The surface that the binder covers on the RNA 2',3'-cyclic phosphodiesterase of Ferrimonas is built from β-strands and their adjoining loops, with arginines scattered among aromatic and small polar side chains. The binder, a 91-residue helical miniprotein, meets it through its first, third and fourth helices and nearby loops.

Target sequence: MAERLFFSVPLSRISQLELIRLQARLGAEMSGPARVVPAANFHLTLAFLGSVSQQQKAALLARWESLVVPEVSLELDQLAYWHRAGVICATTSRTPMALGQLAHRMRQDAAEHGLHRSHAPFRPHVSLFRSVSQLSRELPAITPVPLHINEVDLMVSVFEPHGVEYHSVRRWGGAGSLSPGNEPR

Starting binder sequence: DEFDEVIDEFFREFKNTYGNVSDEDLEELKRLFKEYLRKHGFDYGGASKFLEELAKTHPEYSEKFLNFFDGFFEDHLIYLYAYSGLLDLFR

Computed backbone of the complex, before any changes:
Amino acid sequence: MAERLFFSVPLSRISQLELIRLQARLGAEMSGPARVVPAANFHLTLAFLGSVSQQQKAALLARWESLVVPEVSLELDQLAYWHRAGVICATTSRTPMALGQLAHRMRQDAAEHGLHRSHAPFRPHVSLFRSVSQLSRELPAITPVPLHINEVDLMVSVFEPHGVEYHSVRRWGGAGSLSPGNEPR
Amino acid sequence: DEFDEVIDEFFREFKNTYGNVSDEDLEELKRLFKEYLRKHGFDYGGASKFLEELAKTHPEYSEKFLNFFDGFFEDHLIYLYAYSGLLDLFR
């Protein structure tokens, strides 16, 4: 059975709480039927892989066995409304080069294994609201939300009748981990 | 094309998630969804028009479709097309 996989940066609890507060502030000023992204689903995607076969998954995990995750800092310092997607998200005015290079590598590795190759620029973001058909007012300036990045997750999307859930398949990085290197147990 | 492939995947996953949808209803929902996207735009604008109509004409599927669309839109349309040129496809 194929799995719907993507690479993401896990968010610290502190970053999640800052995003929850930002989401609450924006929600209080929104009108209409915008849907709140659950905090458990907050994520910053590095590469979306789509539907991946078990054979493709095994080959990619072998390719990434020795993946080194850079340690970088990124600030989510802007809000954006992407009207065609119907989302309000927190974005960055400055993408660290090492993070962009990692995202590019992941996308290239996926393409070499028969998955889709992205042509769009890497646009780091965390979605806060979905199903936003229009803005009722201009998006405010925000206090930057810092992200410290030293780990990446391979995530599987699981569709349940109540909504989508994300589960970690494998994690890389994280100085000081007591678990075996970059492999999930 | 790629648009048709994504829509076919959407309805395949919809049937897998809500297994009590008949094949006849599934094909009708797919036909209507494609019609609304072609008429009103291949973006959330067109999709929202379909969702409004679905709530009126097929209320038995409206909430299921909305919940699934929201999750799929993030996992398929946003991530497949945002990182593969989704914003460029709607230009």
């Amino acid at each position: 059975m194929a799995e719907r996989l993507f690479f993401s940066v896990p968010l610290s609890r502190i970053s999640q709480l800052e995003l929850i507060r930002l989401q609450a502030r924006l929600g209080a000023e929104m009108s209409g039927p915008a849907r709140v992204v659950p905090a458990a689903n907050f994520h910053l995607t590095l590469a979306f892989l789509g539907s991946v076969s078990q054979q493709q998954k095994a080959a990619l995990l072998a390719r990434w066995e020795s993946l080194v995750v850079p340690e970088v800092s990124l600030e989510l310092d802007q809000l954006a409304y992407w009207h065609r997607a119907g989302v309000i998200c927190a974005t960055t005015s400055r993408t660290p080069m090492a993070l962009g290079q990692l995202a590019h590598r992941m996308r290239q590795d996926a393409a070499e294994h028969g998955l889709h190759r992205s042509h769009a620029p890497f646009r780091p973001h965390v979605s806060l609201f979905r199903s936003v058909s229009q803005l009722s007012r201009e998006l405010p300036a925000i206090t930057p939300v810092p992200l410290h990045i030293n780990e990446v997750d391979l995530m599987v999307s699981v569709f349940e009748p109540h909504g989508v859930e994300y589960h970690s398949v494998r994690r890389w990085g994280g100085a000081g981990s007591l678990s075996p290197g970059n492999e999930p147990r | 094309d790629e648009f048709d492939e994504v829509i076919d995947e959407f309805f395949r996953e919809f049937k897998n998630t809500y297994g009590n949808v008949s094949d006849e209803d599934l094909e009708e929902l797919k036909r209507l969804f494609k019609e609304y996207l072609r008429k009103h735009g291949f973006d959330y604008g067109g999709a929202s028009k379909f969702l409004e109509e679905l709530a009126k004409t097929h209320p038995e599927y409206s909430e299921k479709f909305l919940n699934f669309f929201d999750g799929f839109f993030e996992d398929h349309l946003i991530y497949l097309y945002a990182y593969s040129g989704l914003l460029d496809l709607f230009r």

All structures here are models, and all effects on binding are computed estimates, untested by experiment. Each design makes its substitutions in the template, meaning the best binder so far. Residues belong to the binder unless marked as the target's.

## Design 1: positions 76 and 83

In terms of predicted binding, H76→F with Y83→Q puts the binder on par with the template, which is retained. H76 in helix 4 gives up a hydrogen bond to target R4 and contact with target F48, while loop residue 83 leaves target R107, S118 and H125. The binder shifts, forming hydrogen bonds from E74 to target H125 and from the F90 backbone to target W82, which may compensate.

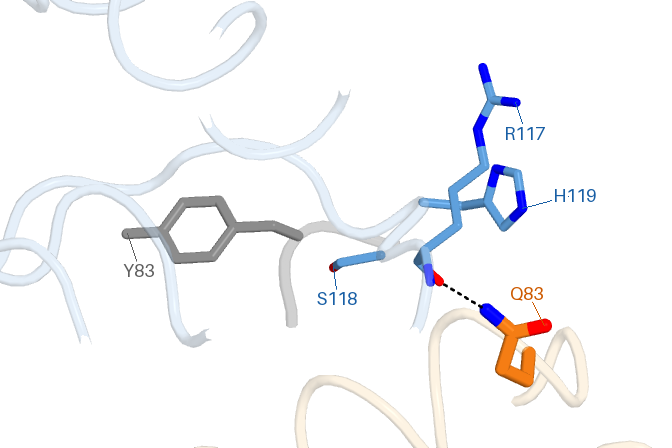
Y83→Q near target R117, S118 and H119, with the old binder laid onto the new pose (old side chain gray, new one orange, target residues blue). The close-ups each come from a single predicted structure, whose polar contacts are dashed; some don't hold up in repeat predictions, and the text doesn't count them.

## Design 2: positions 68 and 83

What is modeled here is F68→Y with Y83→W, and the pair appears to impair binding severely. No reliable complex emerges, and the template stands. F68 in helix 4 ordinarily rests against target F159, so an added hydroxyl may be hard to accommodate. The bulkier tryptophan at 83 could equally be responsible.

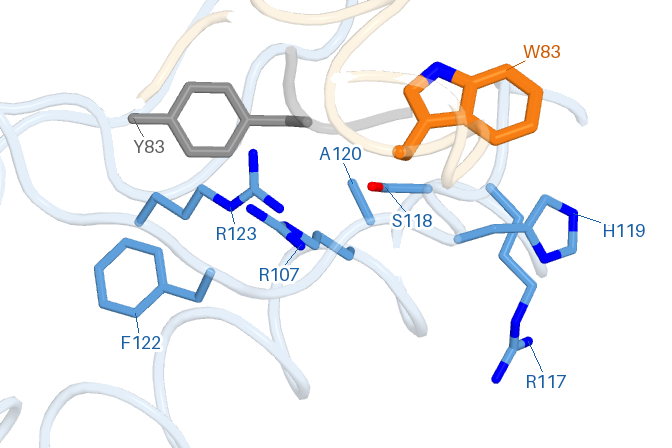
Y83→W beside target R107, S118 and R123, with the variant laid onto the template's pose.

## Design 3: positions 19, 44 and 87

The combination G19→P, Y44→F and L87→E counts as a predicted loss and is set aside. Its placement on the target is uncertain. In the template, Y44 of helix 3 hydrogen-bonds to target S131, whereas loop residues G19 and L87 contribute little direct contact. Proline could restrict a loop that needs glycine's flexibility, although this is conjecture.

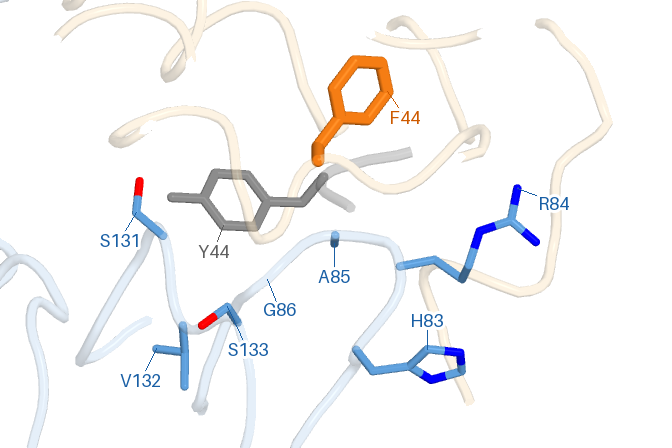
Y44→F among target R84, G86, S131 and S133.

## Design 4: positions 44, 70 and 87

With Y44→Q, D70→W and L87→E, the binder is expected to match the template, which stays. Q44 keeps the backbone hydrogen bond to target R84 and replaces ring packing with hydrogen bonds to the backbone of target H83 and V132. In helix 4, W70 trades salt bridges with target R35 and R130 for packing against target R130 and S131. E87 makes no lasting contact. The exchanges seem to balance.

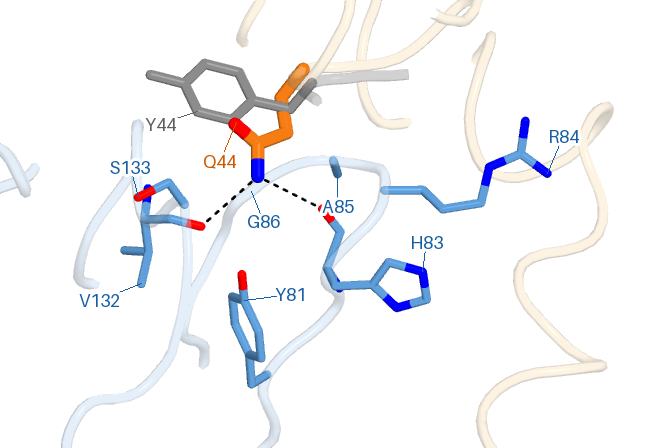
Y44→Q near target H83, R84 and V132.

## Design 5: positions 44 and 91

Modeling Y44→F with R91→E leaves binding apparently unaffected, and neither is adopted. F44 lacks the hydrogen bond to target S131, but its packing extends to target A85 and V132, suggesting that the hydroxyl is dispensable. The terminal residue only grazes the target with either charge.

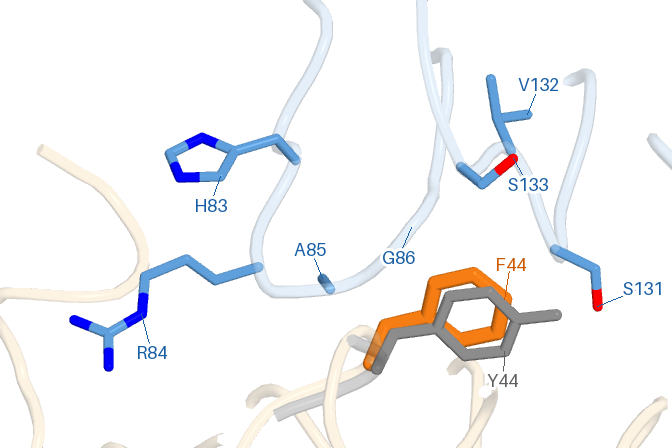
Y44→F beside target A85, S131 and V132.

## Design 6: positions 13 and 44

E13→I with Y44→F rates as a predicted gain, and this design becomes the template. E13 in helix 1 has no persistent partner, whereas I13 lays a nonpolar side chain against target F159. F44 again packs along target A85, G86, S131 and S133. Since Y44→F brings no gain in design 5, the added cover for the target's aromatic ring is the likelier cause.

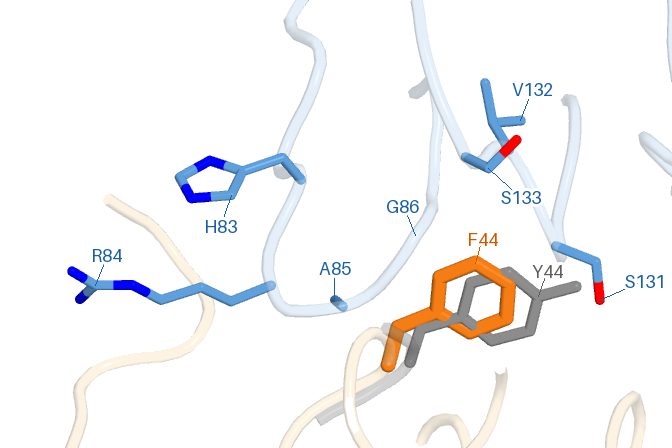
Y44→F against target A85, G86, S131 and S133.

## Design 7: positions 71 and 72

For binding the target, G71→N with F72→Q is predicted to be far inferior to the template and is discarded. The complex cannot be placed with confidence. In the template's helix 4, F72 lies against target R4 and F159, and G71 skims target F159, V164 and Y166. Two polar amides plausibly crowd one position and remove aromatic packing from the other.

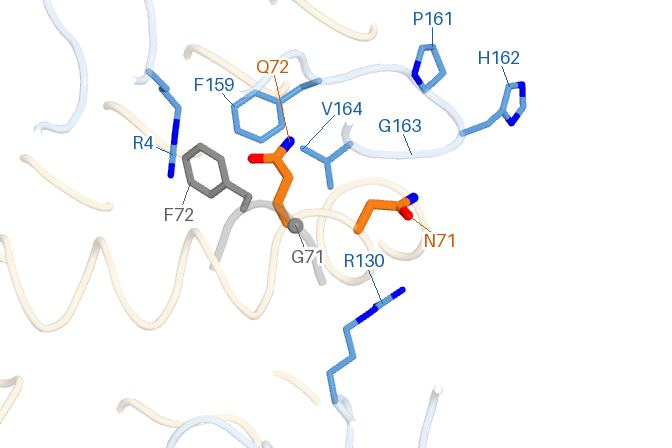
G71→N and F72→Q near target R4, F159 and V164.

## Design 8: positions 44 and 82

This model carries F44→I and A82→I, which appear to weaken binding and are not kept. I44 preserves the backbone bond to target R84 but no longer reaches target S133; a branched side chain may fit this loop surface less well than a flat ring. Loop residue 82 loses its faint contact with target S118 to A120, and H76 leaves target F48.

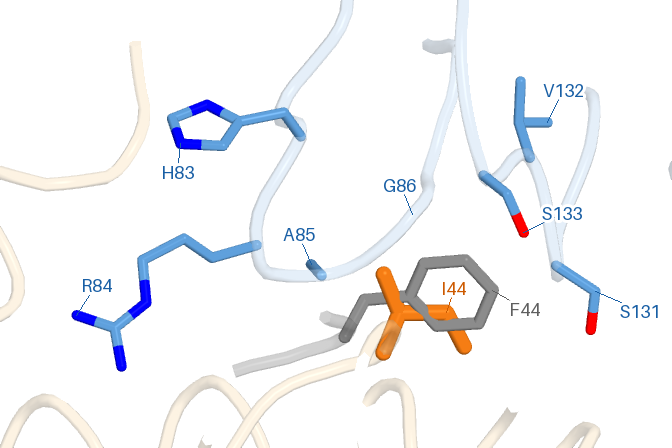
F44→I beside target R84, A85, S131 and S133.

## Design 9: positions 18, 44 and 76

Together, Y18→F, F44→R and H76→F amount to a large predicted loss, leaving the template in place. No dependable binding mode is found. The substitutions remove the groups that hydrogen-bond from loop residue Y18 to the backbone of target P161 and from H76 to target R4. They also bring a positive charge near target R84. H76→F is tolerated in design 1, which casts more suspicion on the other two.

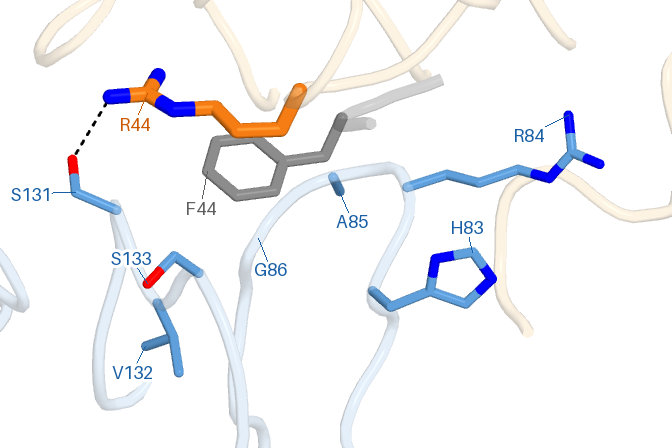
F44→R near target H83, R84 and S131.

## Design 10: positions 9, 18 and 72

E9→Q, Y18→L and F72→I are expected to make the binder much poorer than the template and are dropped. The model settles on no trustworthy arrangement. Lost at once are the charge that pairs E9 in helix 1 with target R4, the tyrosine on target P161, and the ring spanning target R4 and F159. Their separate costs are unknown.

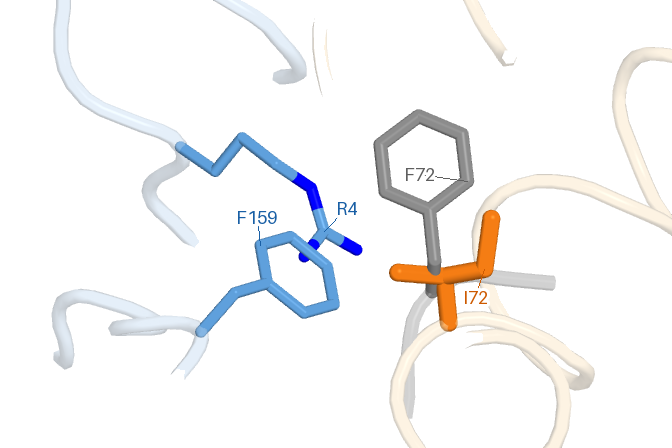
F72→I beside target R4 and F159.

## Design 11: positions 9 and 89

When E9→L and L89→N are modeled, binding appears to decline, so the template holds. E9 forms a salt bridge with target R4 and a hydrogen bond with target S51; leucine can form neither and merely brushes the serine. In the C-terminal loop, N89 gives up the leucine's packing against target R84. Either loss could account for the result.

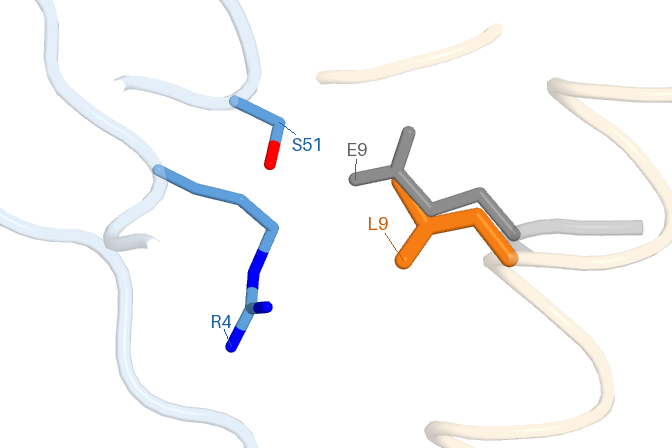
E9→L near target R4 and S51.

## Design 12: positions 68, 75 and 87

The set F68→I, D75→E and L87→E ranks as a large predicted gain and supplies the new template. D75 in helix 4 hardly reaches target T45 and F48. Longer by one methylene, E75 forms a salt bridge with target R4, hydrogen-bonds to target S157 and packs against target F48.

I68 maintains contact with target F159, while neighboring N67 newly engages target P161 and H162. E87 remains peripheral. Glutamate's reach is an attractive explanation, but a better fit around position 68 may matter as much.

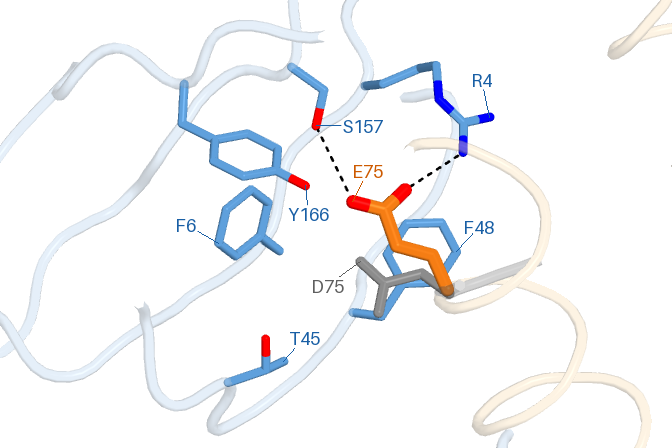
D75→E among target R4, F48 and S157.

## Design 13: positions 67 and 90

In predicted binding, N67→D with F90→Y falls below the template and is not adopted. D67 in helix 4 gains a salt bridge with target R35 but loses contact with target H162 and the hydrogen bond to the backbone of target P161. Asparagine can donate to a carbonyl, which aspartate cannot. Y90 still packs against target W82 and R123, but its backbone bond to the tryptophan disappears, so the cost may be shared.

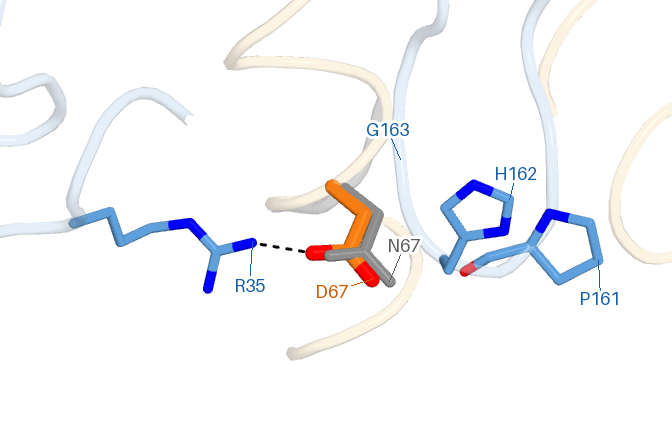
N67→D near target R35, P161 and H162.

## Design 14: positions 74 and 87

The model with E74→A and E87→Q shows essentially unchanged binding, and the template remains. Truncating E74 in helix 4 removes a salt bridge with target R130 and a hydrogen bond to target S127; Q87 has no regular partner. E75 also loses its bonds to target R4 and S157. A new bond from the D70 backbone to target R130 hardly explains such tolerance, which cautions against crediting design 12 to E75 alone.

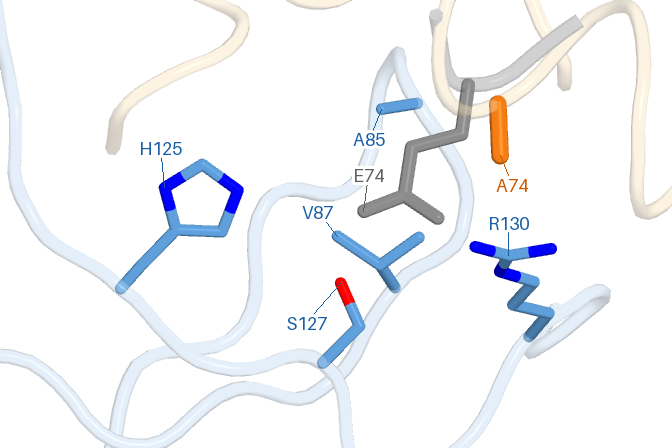
E74→A beside target V87, S127 and R130.

## Design 15: positions 63, 86 and 89

E63→N, L86→I and L89→V qualify as neutral for predicted binding and are not carried forward. N63 in helix 4 abandons a salt bridge with target R35, perhaps cheaply because N67 and D70 also address that arginine in the template. I86 loses only a glancing contact, and V89 stays on target R84 while releasing target A85.

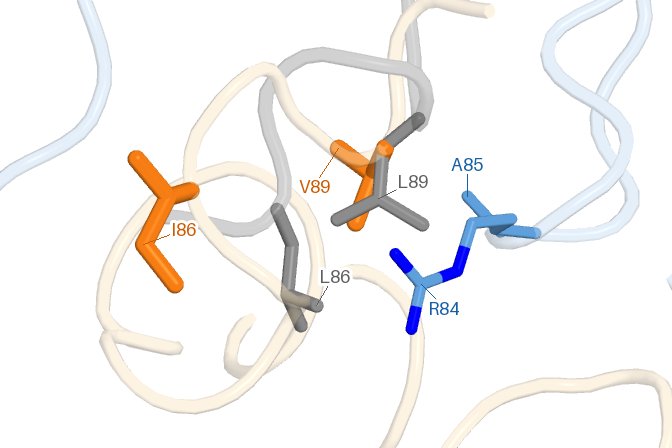
L89→V and L86→I near target R84 and A85.

## Design 16: positions 17 and 68

T17→L with I68→F is expected to leave the binder inferior to the template, which is kept. Both retain their partners: target E160 and P161 for residue 17 in helix 1, and target F159 for residue 68. Farther away, E63 and D70 lose interactions with target R35, and D70 its hydrogen bond to target S131. The larger side chains may subtly alter how helix 4 sits.

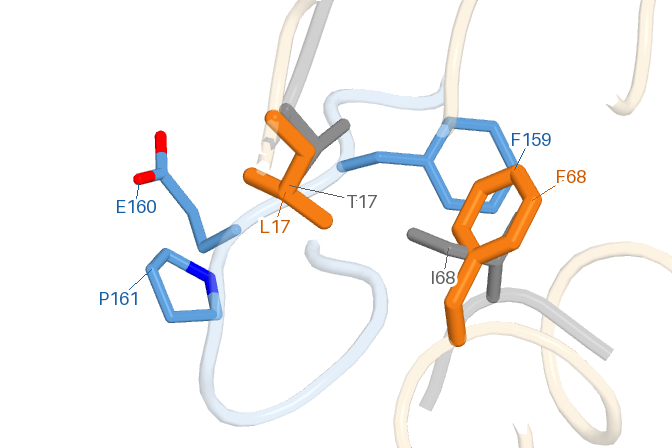
T17→L and I68→F around target F159, E160 and P161.

## Design 17: positions 13 and 70

Here the model tests I13→E with D70→L, and binding appears to suffer; the template is unchanged. E13 still touches target F159, but with a charged side chain, and no longer packs on target R4. L70 preserves packing while forfeiting the salt bridge to target R35 and the hydrogen bond to target S131. The binder shifts, and E75 turns from target R4 and S157 to target T45. Since design 4 tolerates losing D70, the reversal at 13 may weigh more.

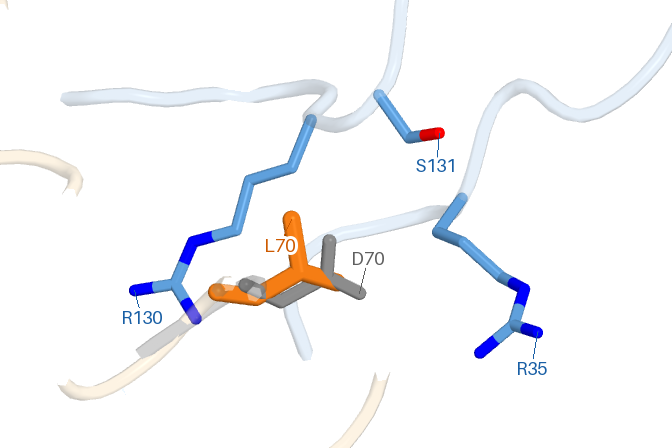
D70→L among target R35, R130 and S131.

## Design 18: positions 17 and 82

T17→V with A82→G registers as a predicted gain and becomes the template. Valine replaces threonine's hydroxyl with a methyl at nearly constant size, keeping target E160 and P161 and adding target F159. G82, like the alanine, only skims target A120, but the C-terminal loop rearranges: Y83 engages target R84, L89 leaves it, and F90 loses packing on target W82 and R123. Nonpolar cover and loop flexibility may both contribute.

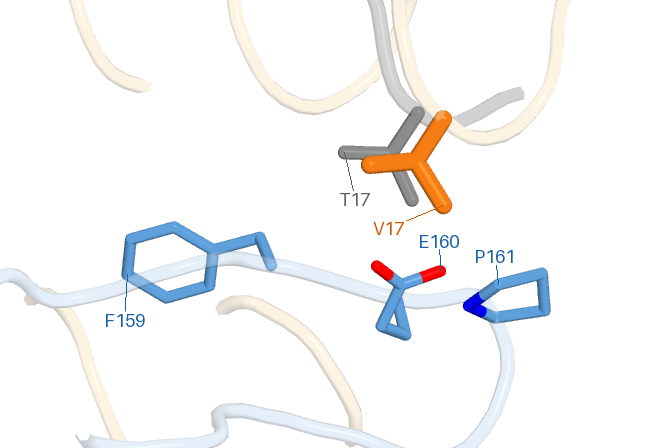
T17→V against target F159, E160 and P161.

## What the target favors

Design 18 is the best overall, with a confidently modeled interface and predicted binding far above that of the start. It carries E13→I, T17→V, Y44→F, F68→I, D75→E, A82→G and L87→E.

Final binder sequence: DEFDEVIDEFFRIFKNVYGNVSDEDLEELKRLFKEYLRKHGFDFGGASKFLEELAKTHPEYSEKFLNIFDGFFEEHLIYLYGYSGLEDLFR

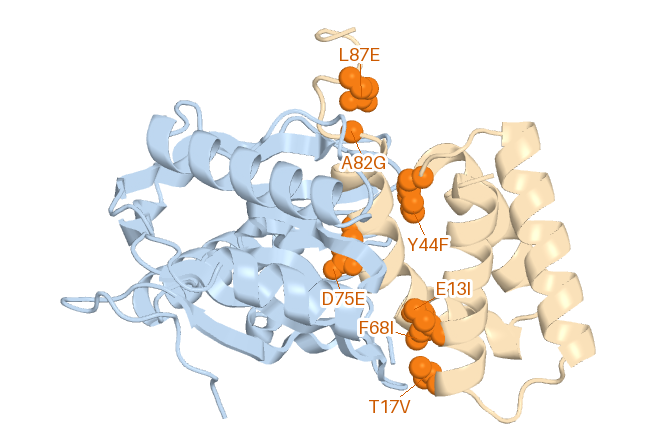
The final complex, with the target pale blue, the binder pale orange and side chains that differ from the start as orange spheres.

Because substitutions are always made in groups, preferences at single positions are inferences. The predictions chiefly favor nonpolar cover around target F159 and P161: compact, branched side chains at binder positions 13, 17 and 68, the ring of F72, and Y18 with its hydrogen bond. Around this cluster, they favor glutamates at 9 and 75 facing target R4, and asparagine at 67 linking target R35 to the backbone of target P161. Position 44 holds a backbone bond to target R84 and suits phenylalanine, though tyrosine and glutamine are tolerated. The salt bridges from E63, D70 and E74 seem more negotiable.

The models argue against charge at 13, extra bulk at 17, 68 or 82, polar amides at 71 and 72, proline at 19, and isoleucine or arginine at 44. Above all, they disfavor giving up Y18 or F72, since every design that replaces either is predicted to bind far worse.